Q: What are the two sequences?

A: The target is a NIPSNAP domain-containing protein from Bacteroidota, possibly just one domain of it: MAFHNKETSIESPIHQLRIYQVPKENRMVFHERFRDHAHRIMKKYGFNIVSIWESNFNNKVEFVYLLEWKDKKTMENAWKNFMADQEWKDIKKESSKIHGTFVENIEDRTLMLTDYSPQKKLLKE

The starting binder is a nanobody: DVQLVESGGGLVQPGGSLRLSCAASGRTDDIKITGWFRQAPGKEREFVVAIFTEAGGDDAVSLEGRFTISRDNAKNTVYLQINSLRPEDTAVYYCASSLNGNGLGKNALRYMNYWGQGTLVTVSS

The two are predicted to dock like this:
């Protein structure tokens, strides 16, 4: 008999998948800005990055990363604080002034692990 | 039940600027994305600019740098600033919102749940 177990969904973390389409001409400077600045500032506000990928599909550069959050409220507060960070605002303003558009499209999806997922938490303590 | 009301359209000269407003009312606390689209006569509706509701205006995606978006959270109002107006900017401009947070950019059209009635912008020849 297969178990239908929804208790894990109440206590399970949520995941946030971000997919950015990045203009090819700004691929390198986008990665530099994320690696050298965004990642550090995100940690300051409690972002928990599971992994960061790049995809090259149909001549499009996609920057993909997955976040793990305790709950939706934690996620919303962290994003609000990160986006209000003055250092990050200044970095984005200056880089866009020099290089123009960094992002042509963003997809943002909230994910929850199913009860049959091999892992119940993707980040270690 | 979200209602969106655009205002600020009108006749402007090439090279001018215009600010459009989108006031949201009803059950607005579930909105994830607000954005602007436009439709010129005989053309498909196209993406202009959008912003995540919980993010600052700095994470907006826009068609061009001439289009910027900002929010006034206290008024539940989103603004589109159009600079350096050109005759090809003549169109009906629509405010739209999405409950799902699926994306910003040209693909966002398919995810919009609520639409305003539109406001006409005419750039004189």
């Amino acid at each position: 008999m297969a178990f239908h177990n929804k208790e894990t969904s109440i206590e399970s973390p949520i995941h946030q998948l971000r997919i950015y389409q990045v203009p090819k001409e700004n691929r390198m400077v986008f990665h530099e800005r994320f690696r050298d600045h965004a990642h550090r500032i995100m940690k300051k506000y409690g972002f928990n990055i599971v992994s960061i990928w790049e995809s090259n599909f149909n001549n499009k550069v996609e920057f993909v990363y997955l976040l793990e959050w305790k709950d939706k409220k934690t996620m919303e507060n962290a994003w609000k604080n990160f986006m209000a960070d003055q250092e990050w605002k200044d970095i984005k303003k200056e880089s866009s002034k020099i290089h123009g558009t960094f992002v042509e499209n963003i997809e943002d999806r909230t994910l929850m692990l199913t009860d049959y997922s091999p892992q119940k938490k993707l980040l270690k303590e | 039940d979200v209602q969106l009301v655009e205002s600020g359209g009108g006749l402007v000269q090439p090279g001018g600027s215009l600010r459009l407003s989108c006031a949201a009312s009803g059950r607005t606390d579930d909105i994830k994305i607000t954005g602007w689209f436009r439709q010129a006569p005989g053309k498909e509706r196209e993406f202009v600019v959008a912003i995540f509701t919980e993010a600052g205006g700095d994470d907006a995606v826009s068609l061009e740098g001439r289009f910027t978006i900002s929010r006034d959270n206290a008024k539940n109002t989103v603004y589109l600033q159009i600079n350096s107006l050109r005759p090809e900017d003549t169109a009906v401009y629509y405010c739209a919102s999405s409950l799902n947070g699926n994306g910003l950019g040209k693909n966002a059209l398919r995810y919009m749940n609520y639409w305003g009635q539109g406001t006409l912008v005419t750039v004189s020849s």

Q: Where is the site?

A: It spans the target's strand from Glu104 to Asp108, nearby Arg18, Gln21, Lys60, Thr101 and Val103, and a helical face bearing Glu76, Trp79, Lys80 and Met83. All structures and binding outcomes here are computed, not measured. Numbering is sequential along each chain, and each mutant is made from the reference, the best design so far.

Q: Consider aspartate 58 to asparagine and aspartate 59 to serine, in the binder's CDR2. Do they raise, lower, or preserve predicted binding?

A: They lower it. In the reference, Asp59 rests against target Met83 and forms a salt bridge with target Lys92, while Asp58 grazes target Lys89 and Lys92. Removing both negative charges may cost that attraction, but the mutant has no reliable pose to check.

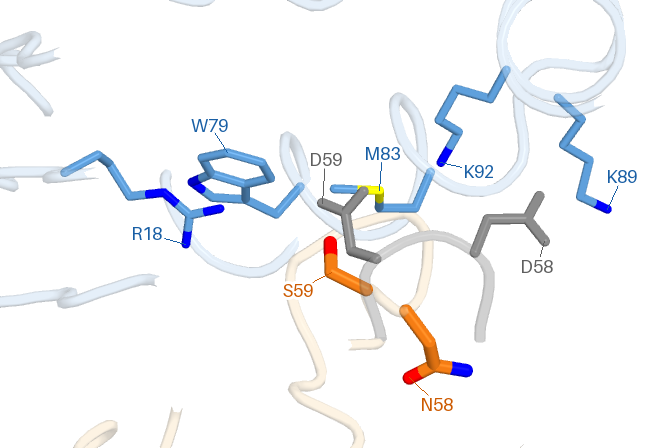
Asn58 and Ser59 are overlaid on the reference pose near target Met83, Lys89 and Lys92, with old side chains gray, new ones orange and target residues blue. In every panel, a dashed line is a polar contact in that particular model; the text follows the consensus of the predictions, so the two can differ.

Q: After glycine 103 to isoleucine and leucine 104 to isoleucine, in CDR3, how well does this binder bind?

A: Probably far better than before, and this becomes the reference. Gly103 hardly reaches the target, whereas Ile103 packs against target Glu107. Ile104 keeps leucine's packing and backbone hydrogen bond with target Ile106. Binder Lys106 gains a backbone hydrogen bond and salt bridge with target Glu104, though binder Asp59 loses its bridge to Lys92. Isoleucine favors extended backbones, so the pair may help CDR3 lie along the target strand.

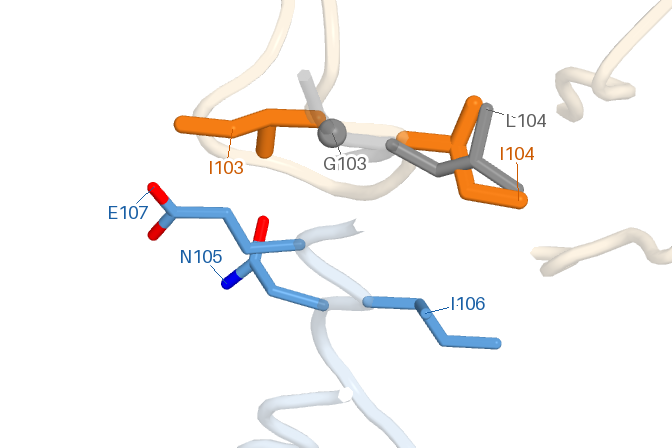
The mutations to Ile103 and Ile104 appear with target Asn105, Ile106 and Glu107.

Q: Say we engineered phenylalanine 52 to tyrosine and asparagine 107 to alanine into the binder. Gain, loss, or no real change?

A: A large predicted loss. Phe52 lies against target Ile106 and Asp108, and Asn107 packs and hydrogen-bonds with target Asn105. An added hydroxyl may fit poorly, and alanine offers less surface, but with no dependable pose these are guesses.

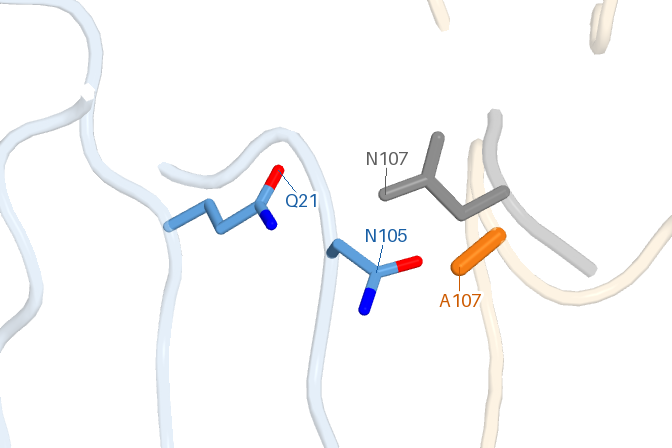
The mutation to Ala107 appears with target Gln21 and Asn105.

Q: Do glutamate 54 to aspartate and asparagine 102 to arginine disrupt association with the target?

A: No, association is predicted to improve, and both are carried forward. Arg102 keeps the backbone pairing with target Asp108 and adds packing and a salt bridge there. Binder Asn107 also gains a hydrogen bond to target Gln21. Position 54 is marginal before and after, so charge pairing is the likelier explanation, although it is not isolated.

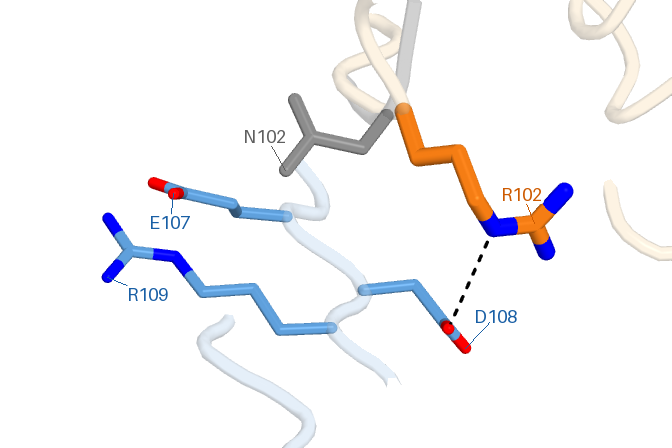
The mutation to Arg102 appears with target Glu107, Asp108 and Arg109.

Q: Consider isoleucine 103 to glutamine and alanine 108 to glutamine. What happens to predicted binding?

A: It falls sharply. Gln103 still packs against target Glu107, and Gln108 finds no lasting contact where alanine brushed target Asn105. The pose shifts, and binder Arg102 loses its salt bridge to target Asp108 while nearing the positive target Arg109, which may explain the drop.

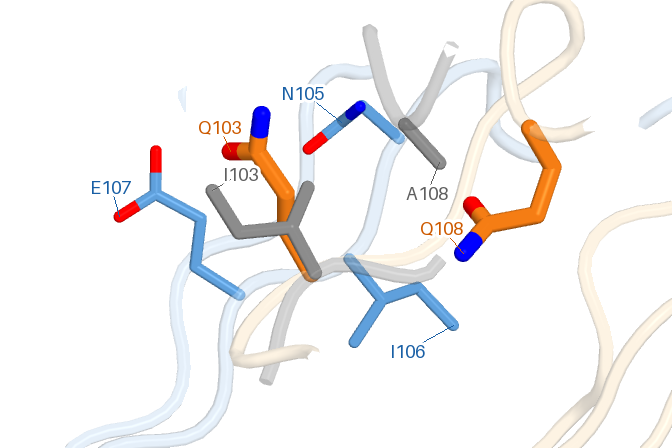
The mutations to Gln103 and Gln108 appear with target Asn105, Ile106 and Glu107.

Q: After glycine 56 to arginine and isoleucine 103 to histidine, how well does it bind?

A: Probably far less well. Where glycine skimmed target Lys80, Arg56 reaches target Trp79 and bridges to Asp108, but sits near the like-charged Arg18. His103 keeps the Glu107 contact and adds a hydrogen bond to target Asn105. Binder Phe52, however, comes off target Ile106 and Asp108, suggesting that the new contacts displace a more useful one.

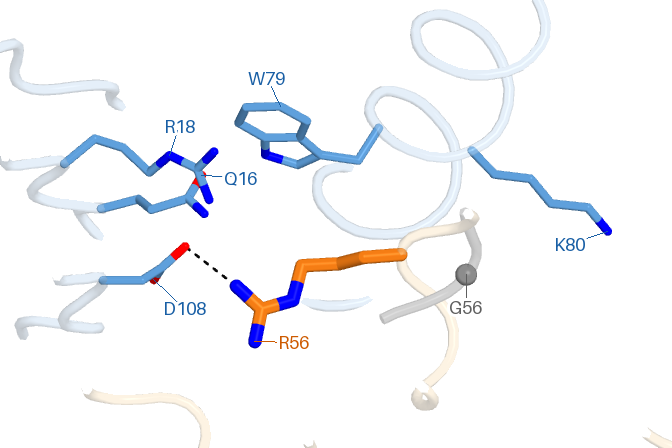
The mutation to Arg56 appears with target Arg18, Trp79, Lys80 and Asp108.

Q: Say we introduced phenylalanine 52 to tryptophan and isoleucine 103 to leucine. Gain, loss, or no real change?

A: A large modelled loss. Trp52 keeps phenylalanine's contact with target Asp108 but loses Ile106. Leu103 touches target Asn105 as well as Glu107, while binder Val61 comes away from target Val103. The bigger ring may seat poorly, or leucine may shape the loop less well.

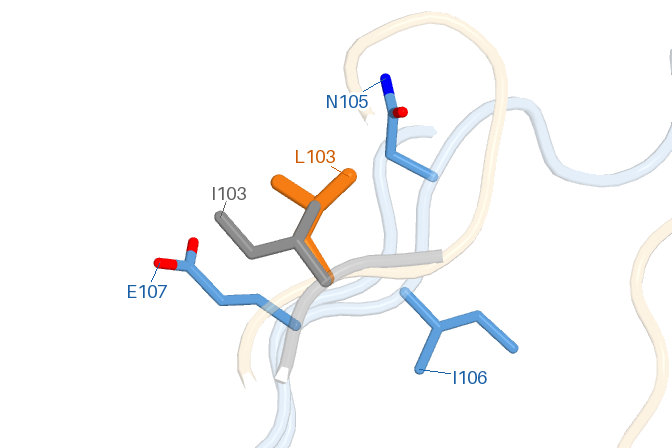
The mutation to Leu103 appears with target Asn105, Ile106 and Glu107.

Q: Do arginine 102 to asparagine and isoleucine 103 to proline disrupt association?

A: Yes, the prediction is severe disruption. Asn102 still touches target Asp108, but the salt bridge and backbone-to-backbone hydrogen bond are gone. Pro103 only skims the strand where isoleucine packed against target Glu107. Proline's constrained backbone may suit strand pairing poorly.

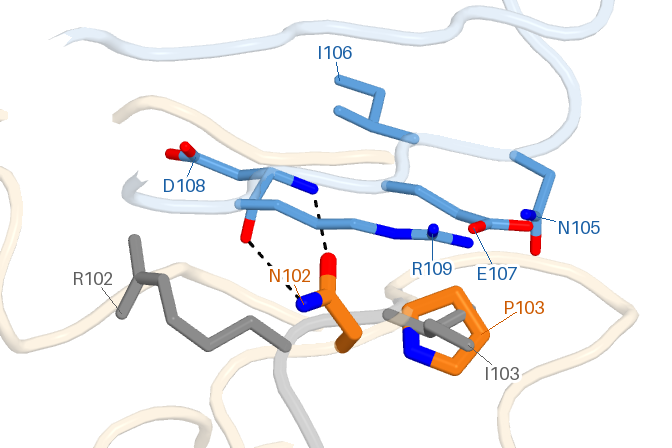
The mutations to Asn102 and Pro103 appear with target Asn105 through Arg109.

Q: Consider aspartate 58 to lysine and arginine 102 to glycine. Do they raise, lower, or preserve binding?

A: They are predicted to lower it greatly. Either residue at 58 merely grazes target Met83. Gly102 keeps the backbone hydrogen bond with target Asp108 but has no side chain for packing or a salt bridge, the most evident cost. Binder Val61 also loses target Val103 and Glu104.

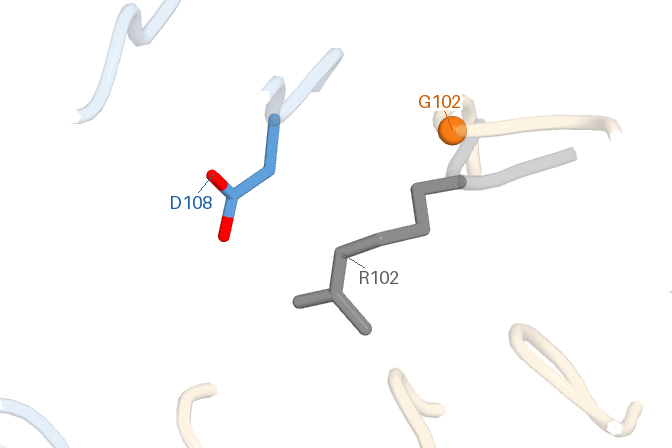
The mutation to Gly102 appears with target Asp108.

Q: After isoleucine 103 to valine and asparagine 107 to leucine, how well does it bind?

A: Probably less well. Val103 still packs against target Glu107 and adds Asn105. Leu107 keeps the contacts with target Asn105 but, lacking an amide, loses the hydrogen bond to target Gln21. That polar partner plausibly suits asparagine better.

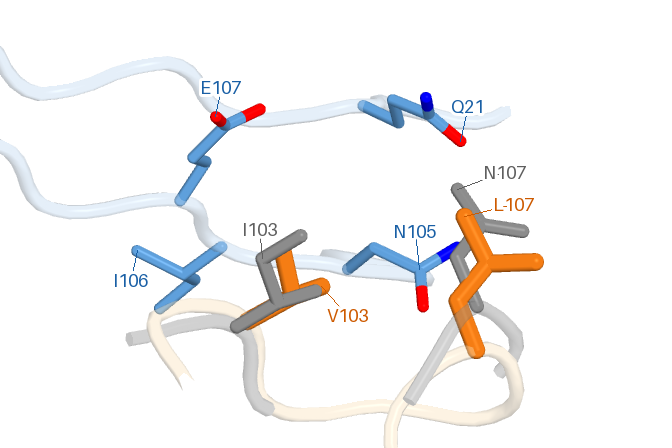
The mutations to Val103 and Leu107 appear with target Gln21, Asn105 and Glu107.

Q: Say we engineered glycine 57 to tyrosine and aspartate 58 to tyrosine. Gain, loss, or no real change?

A: A predicted loss. The original pair lightly touches the target helix around Met83, and neither ring finds a stable contact. Binder Leu63 loses a backbone hydrogen bond to target Thr101, and binder Arg102 stops packing against target Asp108, so the bulk may disturb the fit.

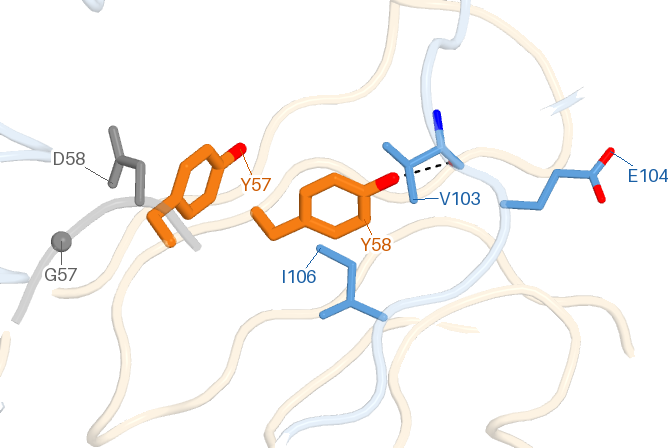
The mutations to Tyr57 and Tyr58 appear with target Val103, Glu104 and Ile106, with the old binder overlaid on the new pose.

Q: Do phenylalanine 52 to leucine and aspartate 59 to glutamate disrupt association?

A: Yes, the model has it weakening. Glu59 retains the salt bridge to target Arg18 and packing against Met83 that Asp59 has in this reference. Leu52 loses the ring's hold on target Ile106 and Asp108, and binder Arg102 loses its salt bridge. Leucine may be too small to fill the space.

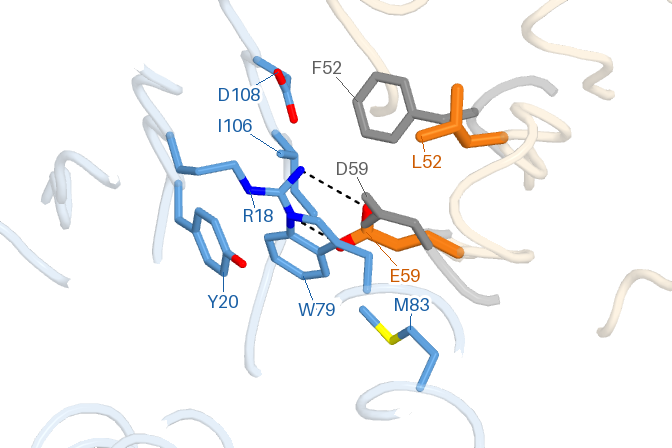
The mutations to Leu52 and Glu59 appear with target Arg18, Met83, Ile106 and Asp108.

Q: Consider glycine 57 to glutamate and isoleucine 103 to phenylalanine. Does predicted binding rise, fall, or hold?

A: It falls a long way. Unlike glycine, Glu57 bridges to target Arg18 and packs against Trp79, but it also approaches the negative Asp108. Phe103 touches target Asn105 as well as Glu107. Binder Phe52 loses target Asp108 and binder Val61 loses target Val103, so the additions may unsettle the existing packing.

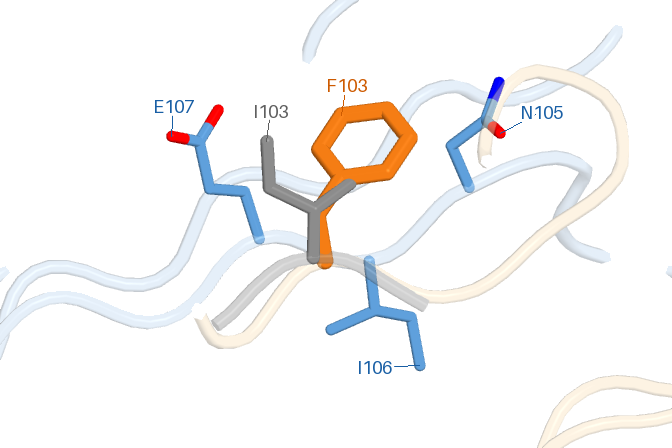
The mutation to Phe103 appears with target Asn105, Ile106 and Glu107.

Q: After aspartate 54 to glutamate and arginine 102 to glycine, how well does it bind?

A: Probably much less well. Position 54 stays on the fringe near target Glu76, while Gly102 again keeps only the backbone bond to target Asp108. Two large drops with different accompanying mutations point toward the missing arginine.

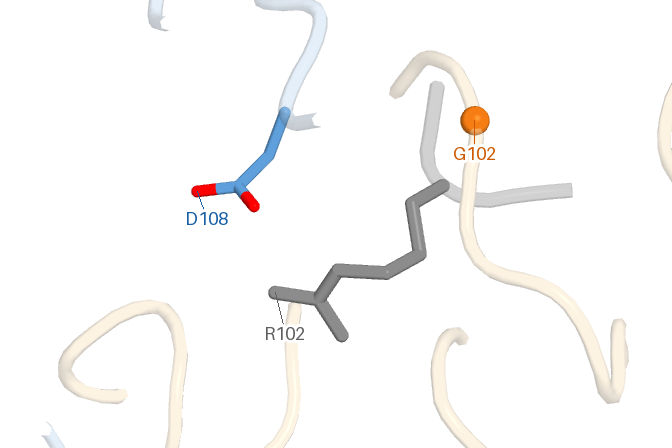
The mutation to Gly102 is shown beside target Asp108.

Q: Say we introduced glycine 57 to asparagine and glycine 105 to alanine. Gain, loss, or no real change?

A: A large computed loss, with no trustworthy pose. Gly57 only brushes target Lys80 and Met83, and Gly105 target Glu104 and Asn105, so contacts explain little. Either spot may need glycine's small size or backbone freedom.

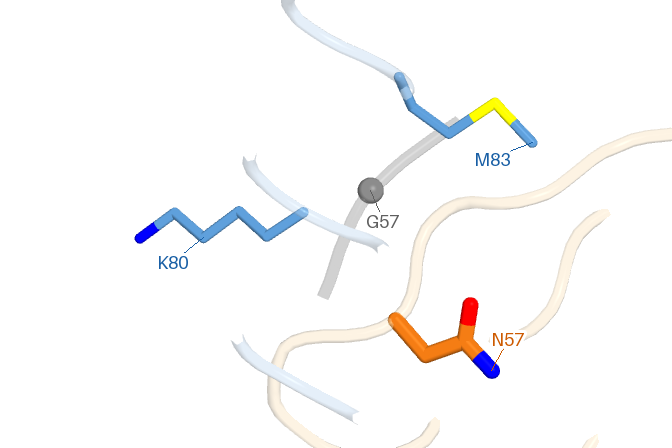
The mutation to Asn57 is overlaid on the reference pose near target Lys80 and Met83.

Q: Do glycine 56 to proline and glycine 101 to serine disrupt association?

A: No, association is predicted to strengthen, and this becomes the reference. Pro56 packs against target Glu76 and Lys80, where glycine scarcely touched the helix. Position 101 has no steady contact either way. Proline's compact ring may add surface and stiffen CDR2, though serine could contribute indirectly.

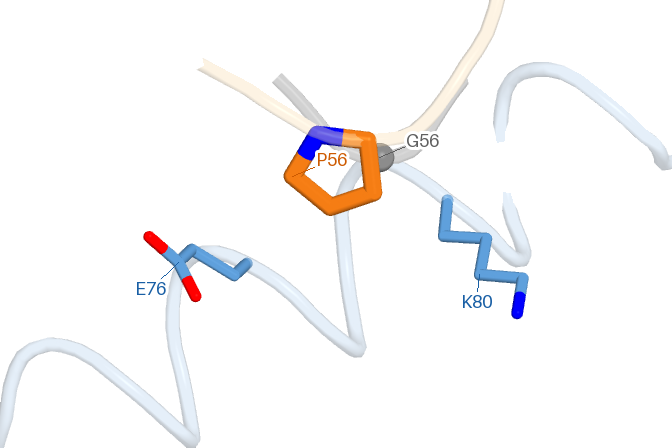
The mutation to Pro56 appears with target Glu76 and Lys80.

Q: Consider aspartate 58 to threonine and glycine 105 to asparagine. Do they raise, lower, or preserve predicted binding?

A: They lower it steeply, leaving no reliable pose. Asp58 has only slight contact with target Met83, as does Gly105 with target Glu104 and Asn105. Both mutants that replace Gly105 fare this way, hinting that glycine matters there, though neither changes it alone.

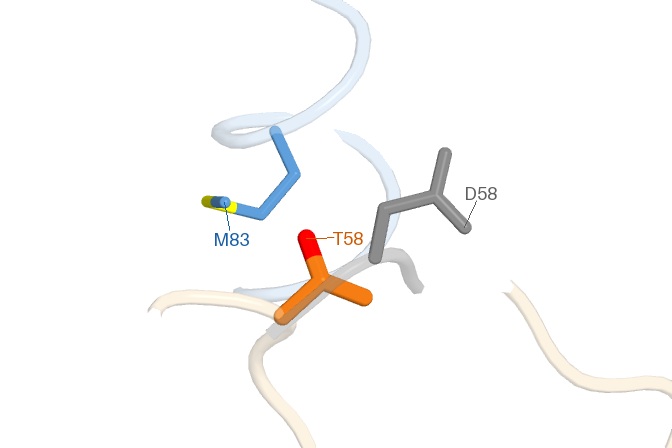
The mutation to Thr58 appears with target Met83.

Q: Which design is best overall?

A: The one carrying Asp54, Pro56, Ser101, Arg102, Ile103 and Ile104. It is predicted to bind far better than the start, with a confidently modelled interface: DVQLVESGGGLVQPGGSLRLSCAASGRTDDIKITGWFRQAPGKEREFVVAIFTDAPGDDAVSLEGRFTISRDNAKNTVYLQINSLRPEDTAVYYCASSLNSRIIGKNALRYMNYWGQGTLVTVSS

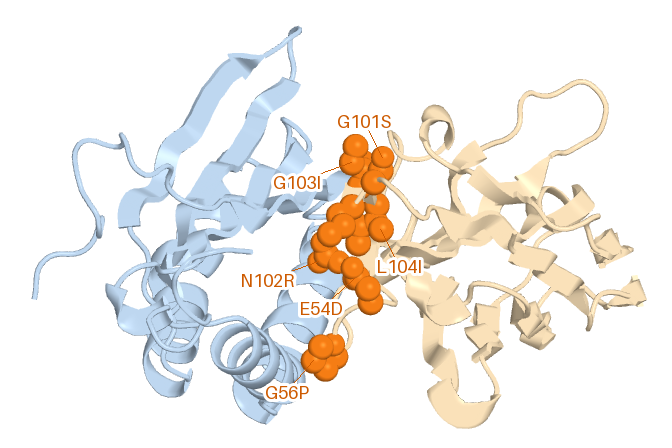
The whole complex shows the target in pale blue, the binder in pale orange and the side chains that differ from the start as orange spheres.

Q: What does this target want from a binder?

A: The predictions favor a CDR3 whose backbone pairs with the target strand, through binder positions 102, 104 and 106. Along it, they favor arginine at 102 for target Asp108, isoleucines at 103 and 104, lysine at 106 for target Glu104, and asparagine at 107 for target Gln21 and Asn105. Binder Phe52 and Val61 supply hydrophobic cover for target Ile106, compact Pro56 meets the helix, and acidic Asp59 pairs with target Arg18.

They disfavor replacing Phe52 or Ile103, removing the charge at 102, adding bulk at 57 and 58, and giving 105 a side chain. They also disfavor new salt bridges that come at the expense of existing packing. Since every mutant pairs two mutations, each single-position preference remains an inference.